# Editing a minibinder against a SocA-like Panacea domain

The target, an antitoxin SocA-like Panacea domain-containing protein from Rhodospirillales: MNIDLVADYMIMKGNKPNGEALTQLGLQKLVYLCQGWHLALADGELFREDIYAYEFGPVVRELRHRFRFLGANPLPMMPITDAERVLSAGAKRVIDDVWSHYGKMPTSALVDLTHAPGSPWSQVWNSADAEERENLHIPQALIRDWFKVKLAEKLRPRRTRKRDVAFAFESFFAAS

The starting binder, 77 residues long: MTEEDRQYKKSLRQWLALAERIGRENAKKFEENRGEYDEIKGEIEAVLKKGVLTEKDFEEGSSAVLKLIAFMQKIQQ

The predicted pose of the binder on its target:
């Protein structure tokens, strides 16, 4: 799918669950998290656009350019796609779960999360010259591997019962 | 032309396409304000015609998009 579908679906939700206005900084972190969890849970990308390492975390350049005029201001509720009709039920479920879980966090905390030691952003950012940060591509495999590790940590068994991960995504976040 | 220039121009075309869709959905108010739309579109098209974009071009394109958003909000009322 393309990034504008994912972004428009989020934009139409309005303010984040914690009451903060959705800004392009917040949107960028949330769509990155959607991609990461979708790669881990569905073994495939949610959107096809590349992700780059910028000073304040992962960025999809197509969205950066779409909202360049806004700076730090709240995003307008001006979808350019028919995201509700076009997105699959599975894609919507991932976006909804990421929104409800991570949207509770302040945007600064989302940035800190993406900067975690060993994270995809940290590996790319820390391995390159800081003065030339305009083309630091974050490989999709690096994102997938990070989120698969995080998934495995959350699914560590404490009982002998089997778990159905395919239908338990929402239960997965609710157990936190 | 850089990849960033190309992506920015694509975003400008997307904003124009949205405004035209909203105009079709709000035809009476769009027609009442057609001159304003044509002026804003002209500003965006001037940026689209350039080969390599300067910082001033990004500023002018972004200013035009802000006007376009205000225009779209006005005709949707």

The target site comprises a helical stretch, H65 to L70, and loop residues N73, P76, M78, P79 and I80. The binder faces it with helices 1 and 3.

Each mutant is compared with the parent, the best design so far, and its edits carry forward only if it becomes the new parent. All structures and binding effects here are computed, and would need experiments to confirm them.

## L to K at position 66

In helix 3, binder L66 rests against target F69. Will lysine here let the binder engage the target more strongly?

Prediction: Yes, far more strongly, and this mutant becomes the parent. K66 still lies against F69, so the contacts do not explain the gain. Lysine may suit a partly exposed position, offering a hydrocarbon stem and a tip that favors water.

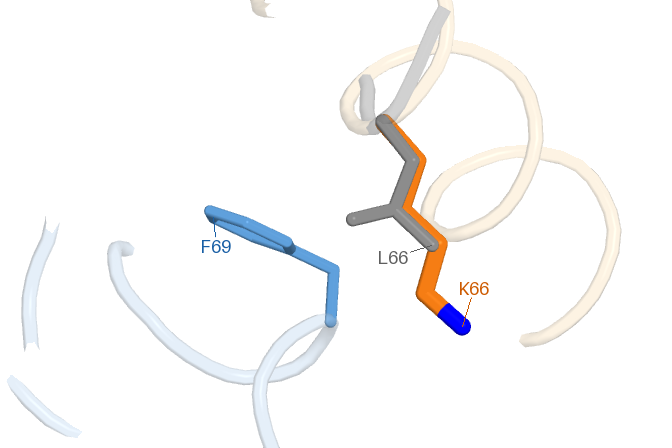
L to K at position 66 beside target F69, with the old side chain gray, the new one orange and the target's residues blue. Dashes in these pictures mark polar contacts in a single prediction; only those that persist from model to model count as bonds in the text.

## E to D at position 4, Y to D at position 8

In the parent's helix 1, E4 forms a salt bridge with target R61, while Y8 touches target H65 and R68. True or false: two aspartates here make a weaker binder.

Prediction: False, it becomes stronger, and this mutant is the new parent. Both aspartates hydrogen-bond to H65, and D8 lies against target R68 and F69. Binder S11, L12 and W15 gain contacts, while Q7 and Q14 lose hydrogen bonds. Short acidic side chains plausibly suit this basic patch, though neither edit can take sole credit.

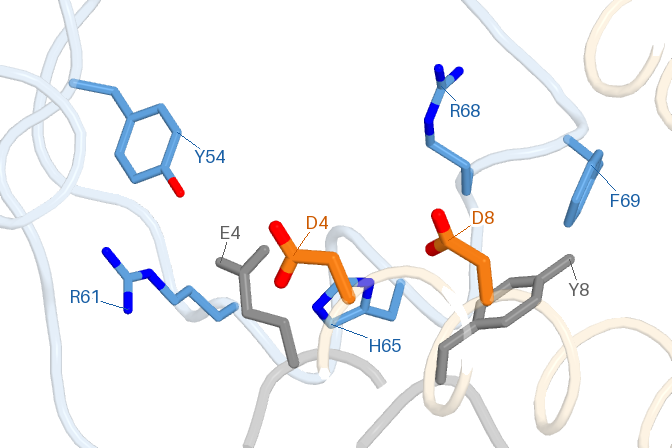
E to D at position 4 and Y to D at position 8, with target R61, H65, R68 and F69.

## S to Y at position 62

Binder S62, in helix 3, touches target F69 and hydrogen-bonds to its backbone. Is the tyrosine mutant worse at binding than the parent?

Prediction: Yes, worse. Y62 still touches F69 but loses the hydrogen bond, probably because its hydroxyl sits too far out.

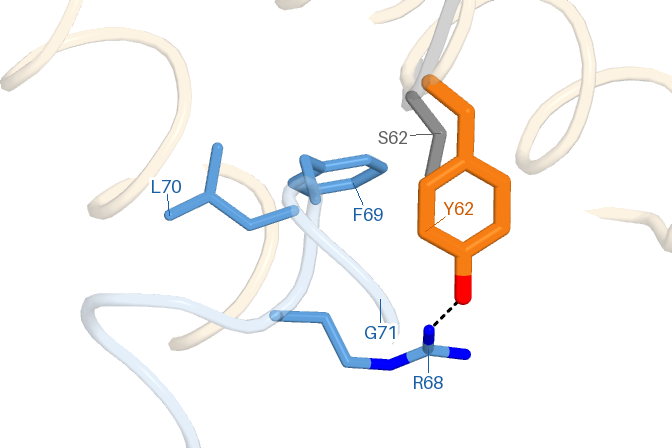
S to Y at position 62, with target R68, F69, L70 and G71.

## D to P at position 4, Q to M at position 14

In helix 1, D4 hydrogen-bonds to target H65, and Q14 only grazes target R66. Is this pair of edits expected to enhance or reduce affinity?

Prediction: It is expected to reduce it. M14 settles against target R66 and I80, but P4 has no lasting contact. Losing the bond to H65 may outweigh the added packing.

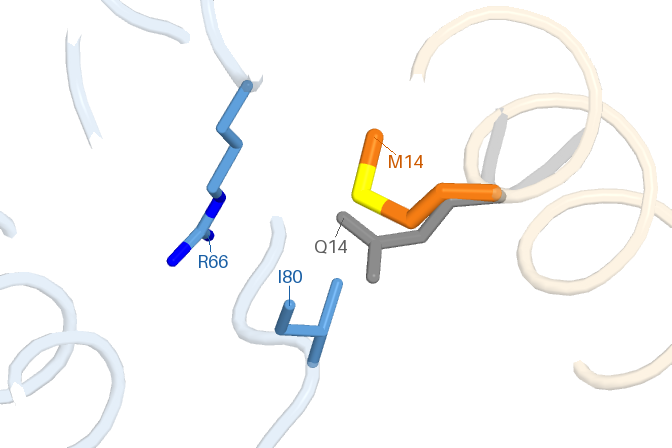
Q to M at position 14, with target R66 and I80.

## D to N at position 8, S to A at position 11

Binder D8 hydrogen-bonds to target H65, and S11, a turn along helix 1, bonds to the backbone of target H65 and R66. How would these edits change the interaction?

Prediction: They would weaken it. Both new residues keep the packing but lose the hydrogen bonds. Removing either the charge or the hydroxyl could be responsible.

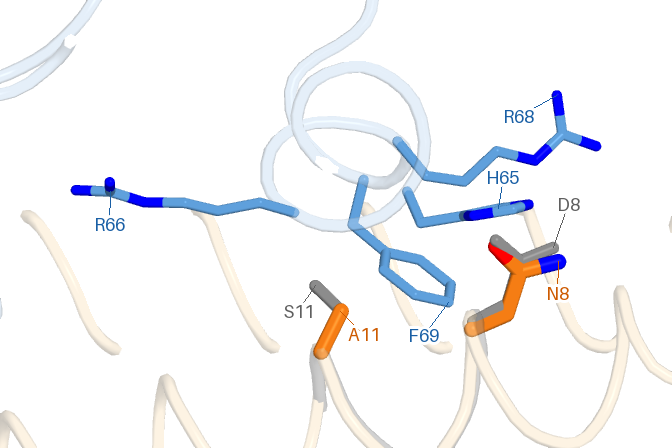
D to N at position 8 and S to A at position 11, with target H65, R66, R68 and F69.

## F to R at position 58, K to R at position 66

In helix 3, F58 sits against target R68 and F69, while K66 now just brushes target N73. Would you keep the double arginine mutant or drop it?

Prediction: Drop it; modelled binding suffers greatly. Binder R66 holds no contact, and R58 touches F69 but brings positive charge near target R68. Repulsion is a likely contributor.

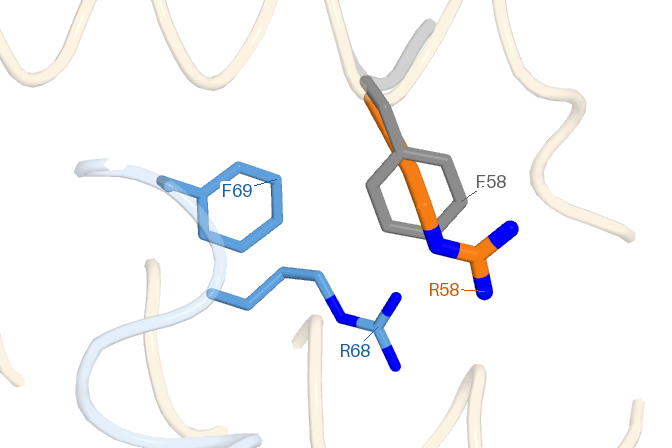
F to R at position 58, with target R68 and F69.

## S to Q at position 11, F to R at position 58

Binder S11 bonds to the target backbone, and F58 meets target R68 and F69. Will these edits let the binder engage more strongly?

Prediction: No, far less strongly. Q11 touches target H65, R66 and F69 without the backbone bonds, R58 hardly reaches F69, and binder D8 loses its bond to H65. Both helices appear to lose grip.

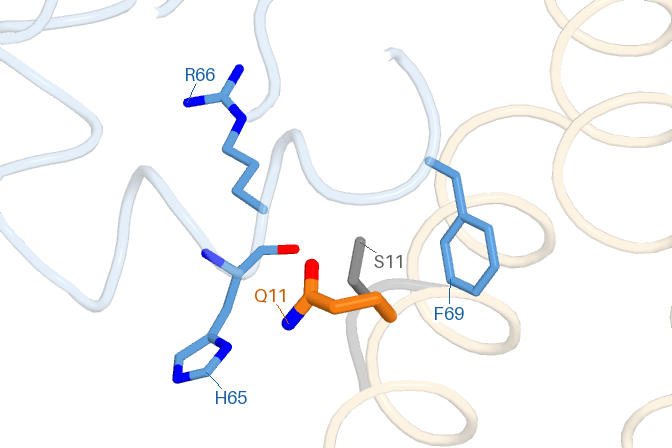
S to Q at position 11, with target H65, R66 and F69.

## F to W at position 58

The ring of binder F58 lies against target R68 and F69. True or false: tryptophan here makes a weaker binder.

Prediction: True, it becomes much weaker. W58 touches the same residues, leaving the loss unexplained by contacts. The larger ring may fit poorly.

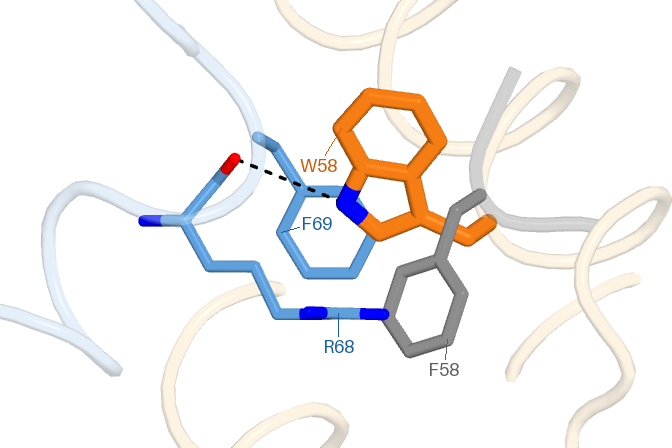
F to W at position 58, with target R68 and F69.

## Q to K at position 14

Binder Q14 makes only glancing contact with target R66. Is the lysine mutant worse at binding than the parent?

Prediction: Yes, worse. K14 finds no stable partner, and packing is lost between binder S11 and target R66 and between binder W15 and target L70. Positive charge may be unwelcome near the arginine.

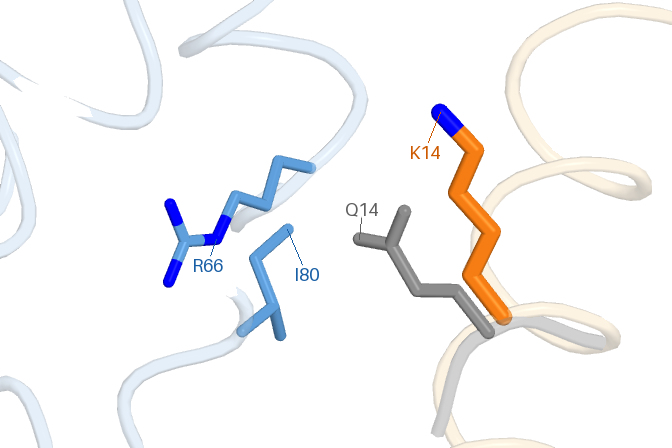
Q to K at position 14, with target R66 and I80.

## D to T at position 8

Binder D8 bonds to target H65 and leans on R68 and F69. Is threonine expected to enhance or reduce affinity?

Prediction: It is expected to reduce it sharply. T8 keeps the packing but bonds to R68 instead of H65, and binder W15 leaves target L70. Binder D4 gains a salt bridge with R68, which apparently cannot replace D8's charge and bond to H65.

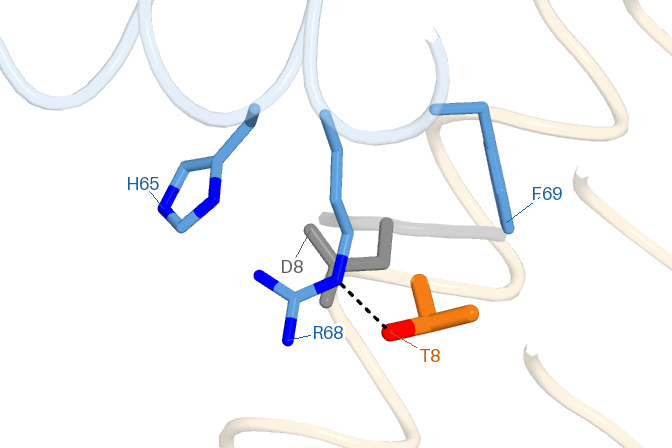
D to T at position 8, with target H65, R68 and F69.

## S to D at position 11, Q to D at position 73

Binder S11 bonds to the backbone of target H65 and R66, and Q73, in helix 3, touches target M78. How would two aspartates change the interaction?

Prediction: They would weaken it greatly. The binder cannot be placed reliably, so its new contacts are unknown. One possibility is that aspartate cannot stand in for serine as a hydrogen-bond donor.

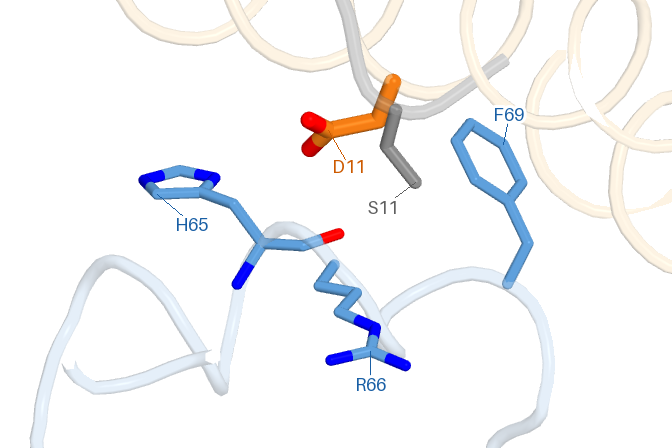
S to D at position 11, with target H65, R66 and F69.

## I to V at position 69

In helix 3, binder I69 nestles against target loop residues P76 and M78. Would you keep the valine mutant or drop it?

Prediction: Either way; computed binding barely shifts, and the parent stays. V69 reaches both residues, suggesting that isoleucine's extra carbon is dispensable.

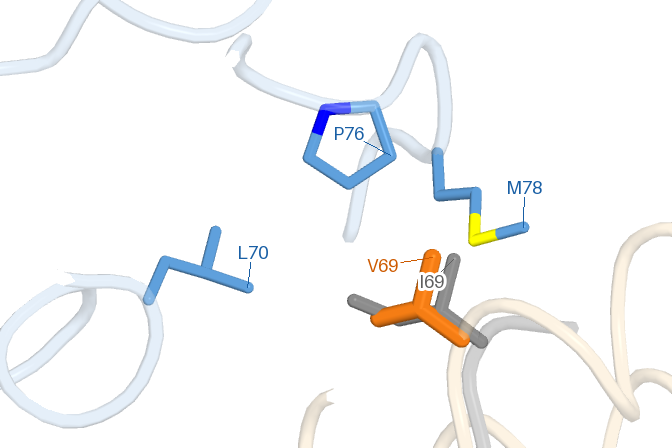
I to V at position 69, with target L70, P76 and M78.

## L to V at position 12

Binder L12, in helix 1, touches target F69. Will valine let the binder engage more strongly?

Prediction: No, less strongly. V12 still meets F69, while binder W15 trades target L70 for M78. The shorter, beta-branched residue may alter nearby packing or support the helix less well.

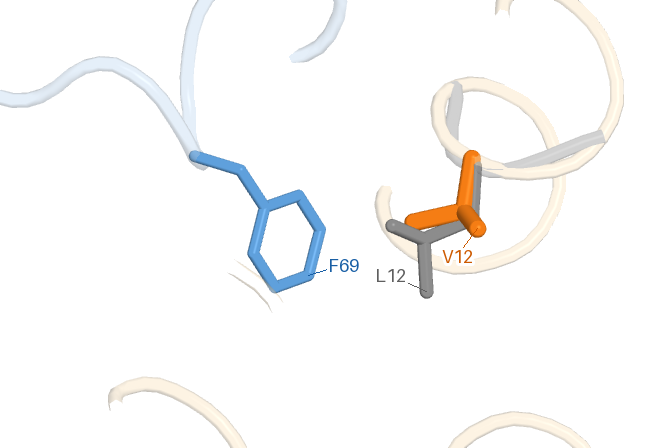
L to V at position 12, with target F69.

## L to E at position 18, V to A at position 65

Binder L18, in helix 1, contacts target M78, and V65, in helix 3, contacts target F69. True or false: these edits make a weaker binder.

Prediction: True, it becomes far weaker. E18 remains against M78, A65 scarcely reaches F69, and binder R21 loses its bond to the backbone of target P79. Both a charge beside methionine and thinner packing around F69 could contribute.

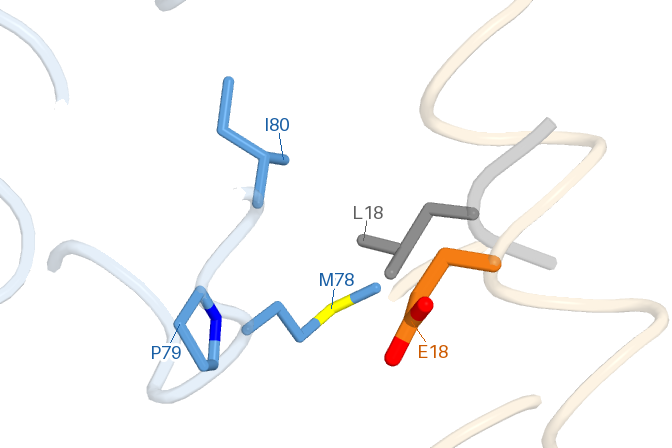
L to E at position 18, with target M78, P79 and I80.

## D to E at position 4

Binder D4 touches and hydrogen-bonds to target H65. Is the mutant with the original glutamate worse at binding than the parent?

Prediction: Yes, worse. E4 forms salt bridges with target R64 and R68, but neither it nor binder D8 bonds to H65. With charge unchanged, the shorter reach of aspartate seems to matter.

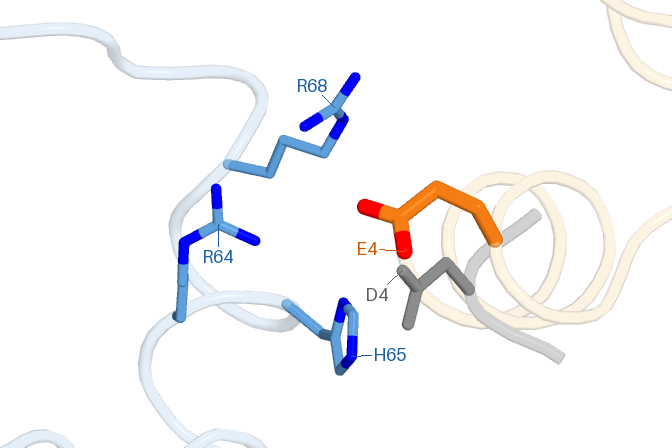
D to E at position 4, with target R64, H65 and R68.

## D to S at position 4, S to I at position 11

Binder D4 bonds to target H65, and S11 to the nearby target backbone. Are these edits expected to enhance or reduce affinity?

Prediction: They are expected to reduce it greatly. S4 has no lasting contact, and I11 touches target H65, R66 and F69 without hydrogen bonds. Binder D8 also lets go of H65. Nonpolar bulk seems a poor exchange for this polar network.

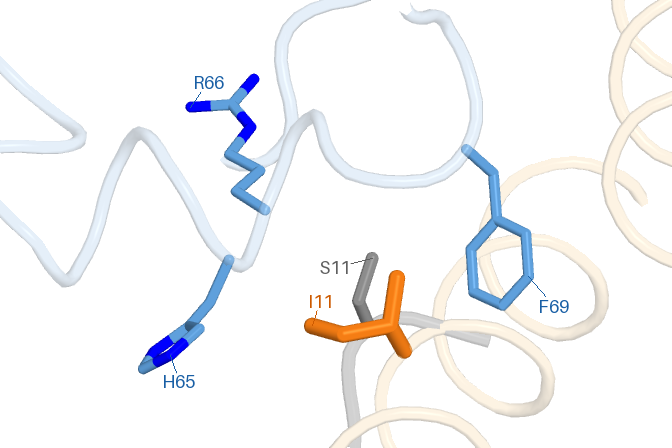
S to I at position 11, with target H65, R66 and F69.

## I to T at position 69

Binder I69 lies against target P76 and M78. How would threonine change the interaction?

Prediction: It would weaken it. T69 retains only M78, and binder S62 loses its bond to the target backbone. Since similarly sized valine is tolerated, polarity is the likely cause.

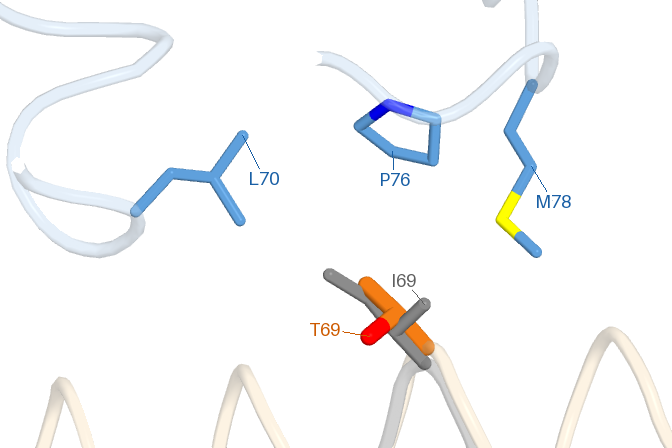
I to T at position 69, with target L70, P76 and M78.

## Q to M at position 14, F to Q at position 58

Binder Q14 skims target R66, while F58 rests on target R68 and F69. Would you keep this mutant or drop it?

Prediction: Drop it; modelled binding suffers greatly. M14 meets target R66 and I80, but Q58 makes little contact with F69, and binder D8 loses its bond to H65. Losing the ring probably contributes, though the edits are not separated.

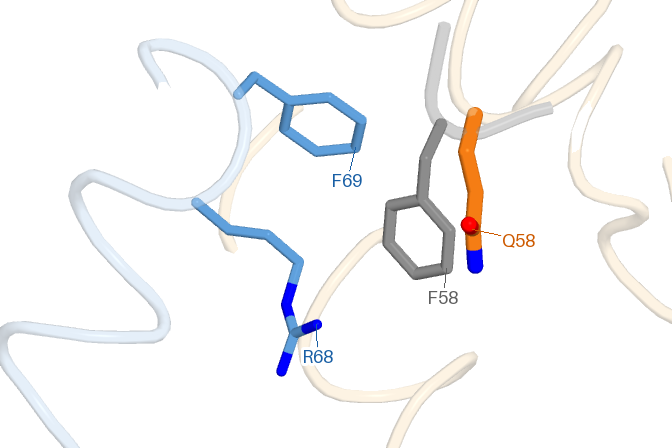
F to Q at position 58, with target R68 and F69.

## Which design comes out best?

The best design carries L to K at position 66, E to D at position 4 and Y to D at position 8. It is predicted to bind far better than the start, with a confidently modelled interface.

Its sequence: MTEDDRQDKKSLRQWLALAERIGRENAKKFEENRGEYDEIKGEIEAVLKKGVLTEKDFEEGSSAVKKLIAFMQKIQQ

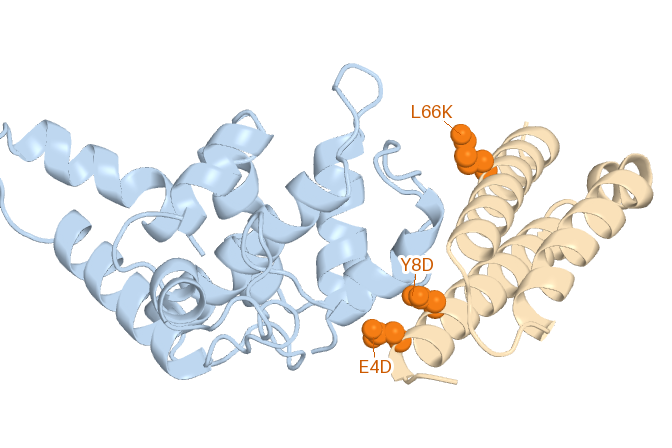
The whole final complex, target pale blue and binder pale orange, with side chains that differ from the start as orange spheres.

## What does this target want from a binder?

The predictions favor short polar side chains at the target's helical stretch: aspartates at binder positions 4 and 8 for target H65, and serines at 11 and 62 for the backbone, although S11 is only ever changed alongside another residue.

They also favor nonpolar packing, with binder L12, F58 and V65 around target F69, and L18 and an isoleucine or valine at 69 against target M78. The evidence for L18 and V65 comes from one joint mutant. Binder W15 spans helix and loop but is untested. Lysine is strongly preferred to leucine at 66, for unclear reasons.

The predictions discourage replacing F58, even with tryptophan, adding bulk at 11 or 62, making 69 polar, or placing positive charge near the target's arginines. New salt bridges or packing do not appear to repay lost hydrogen bonds to target H65.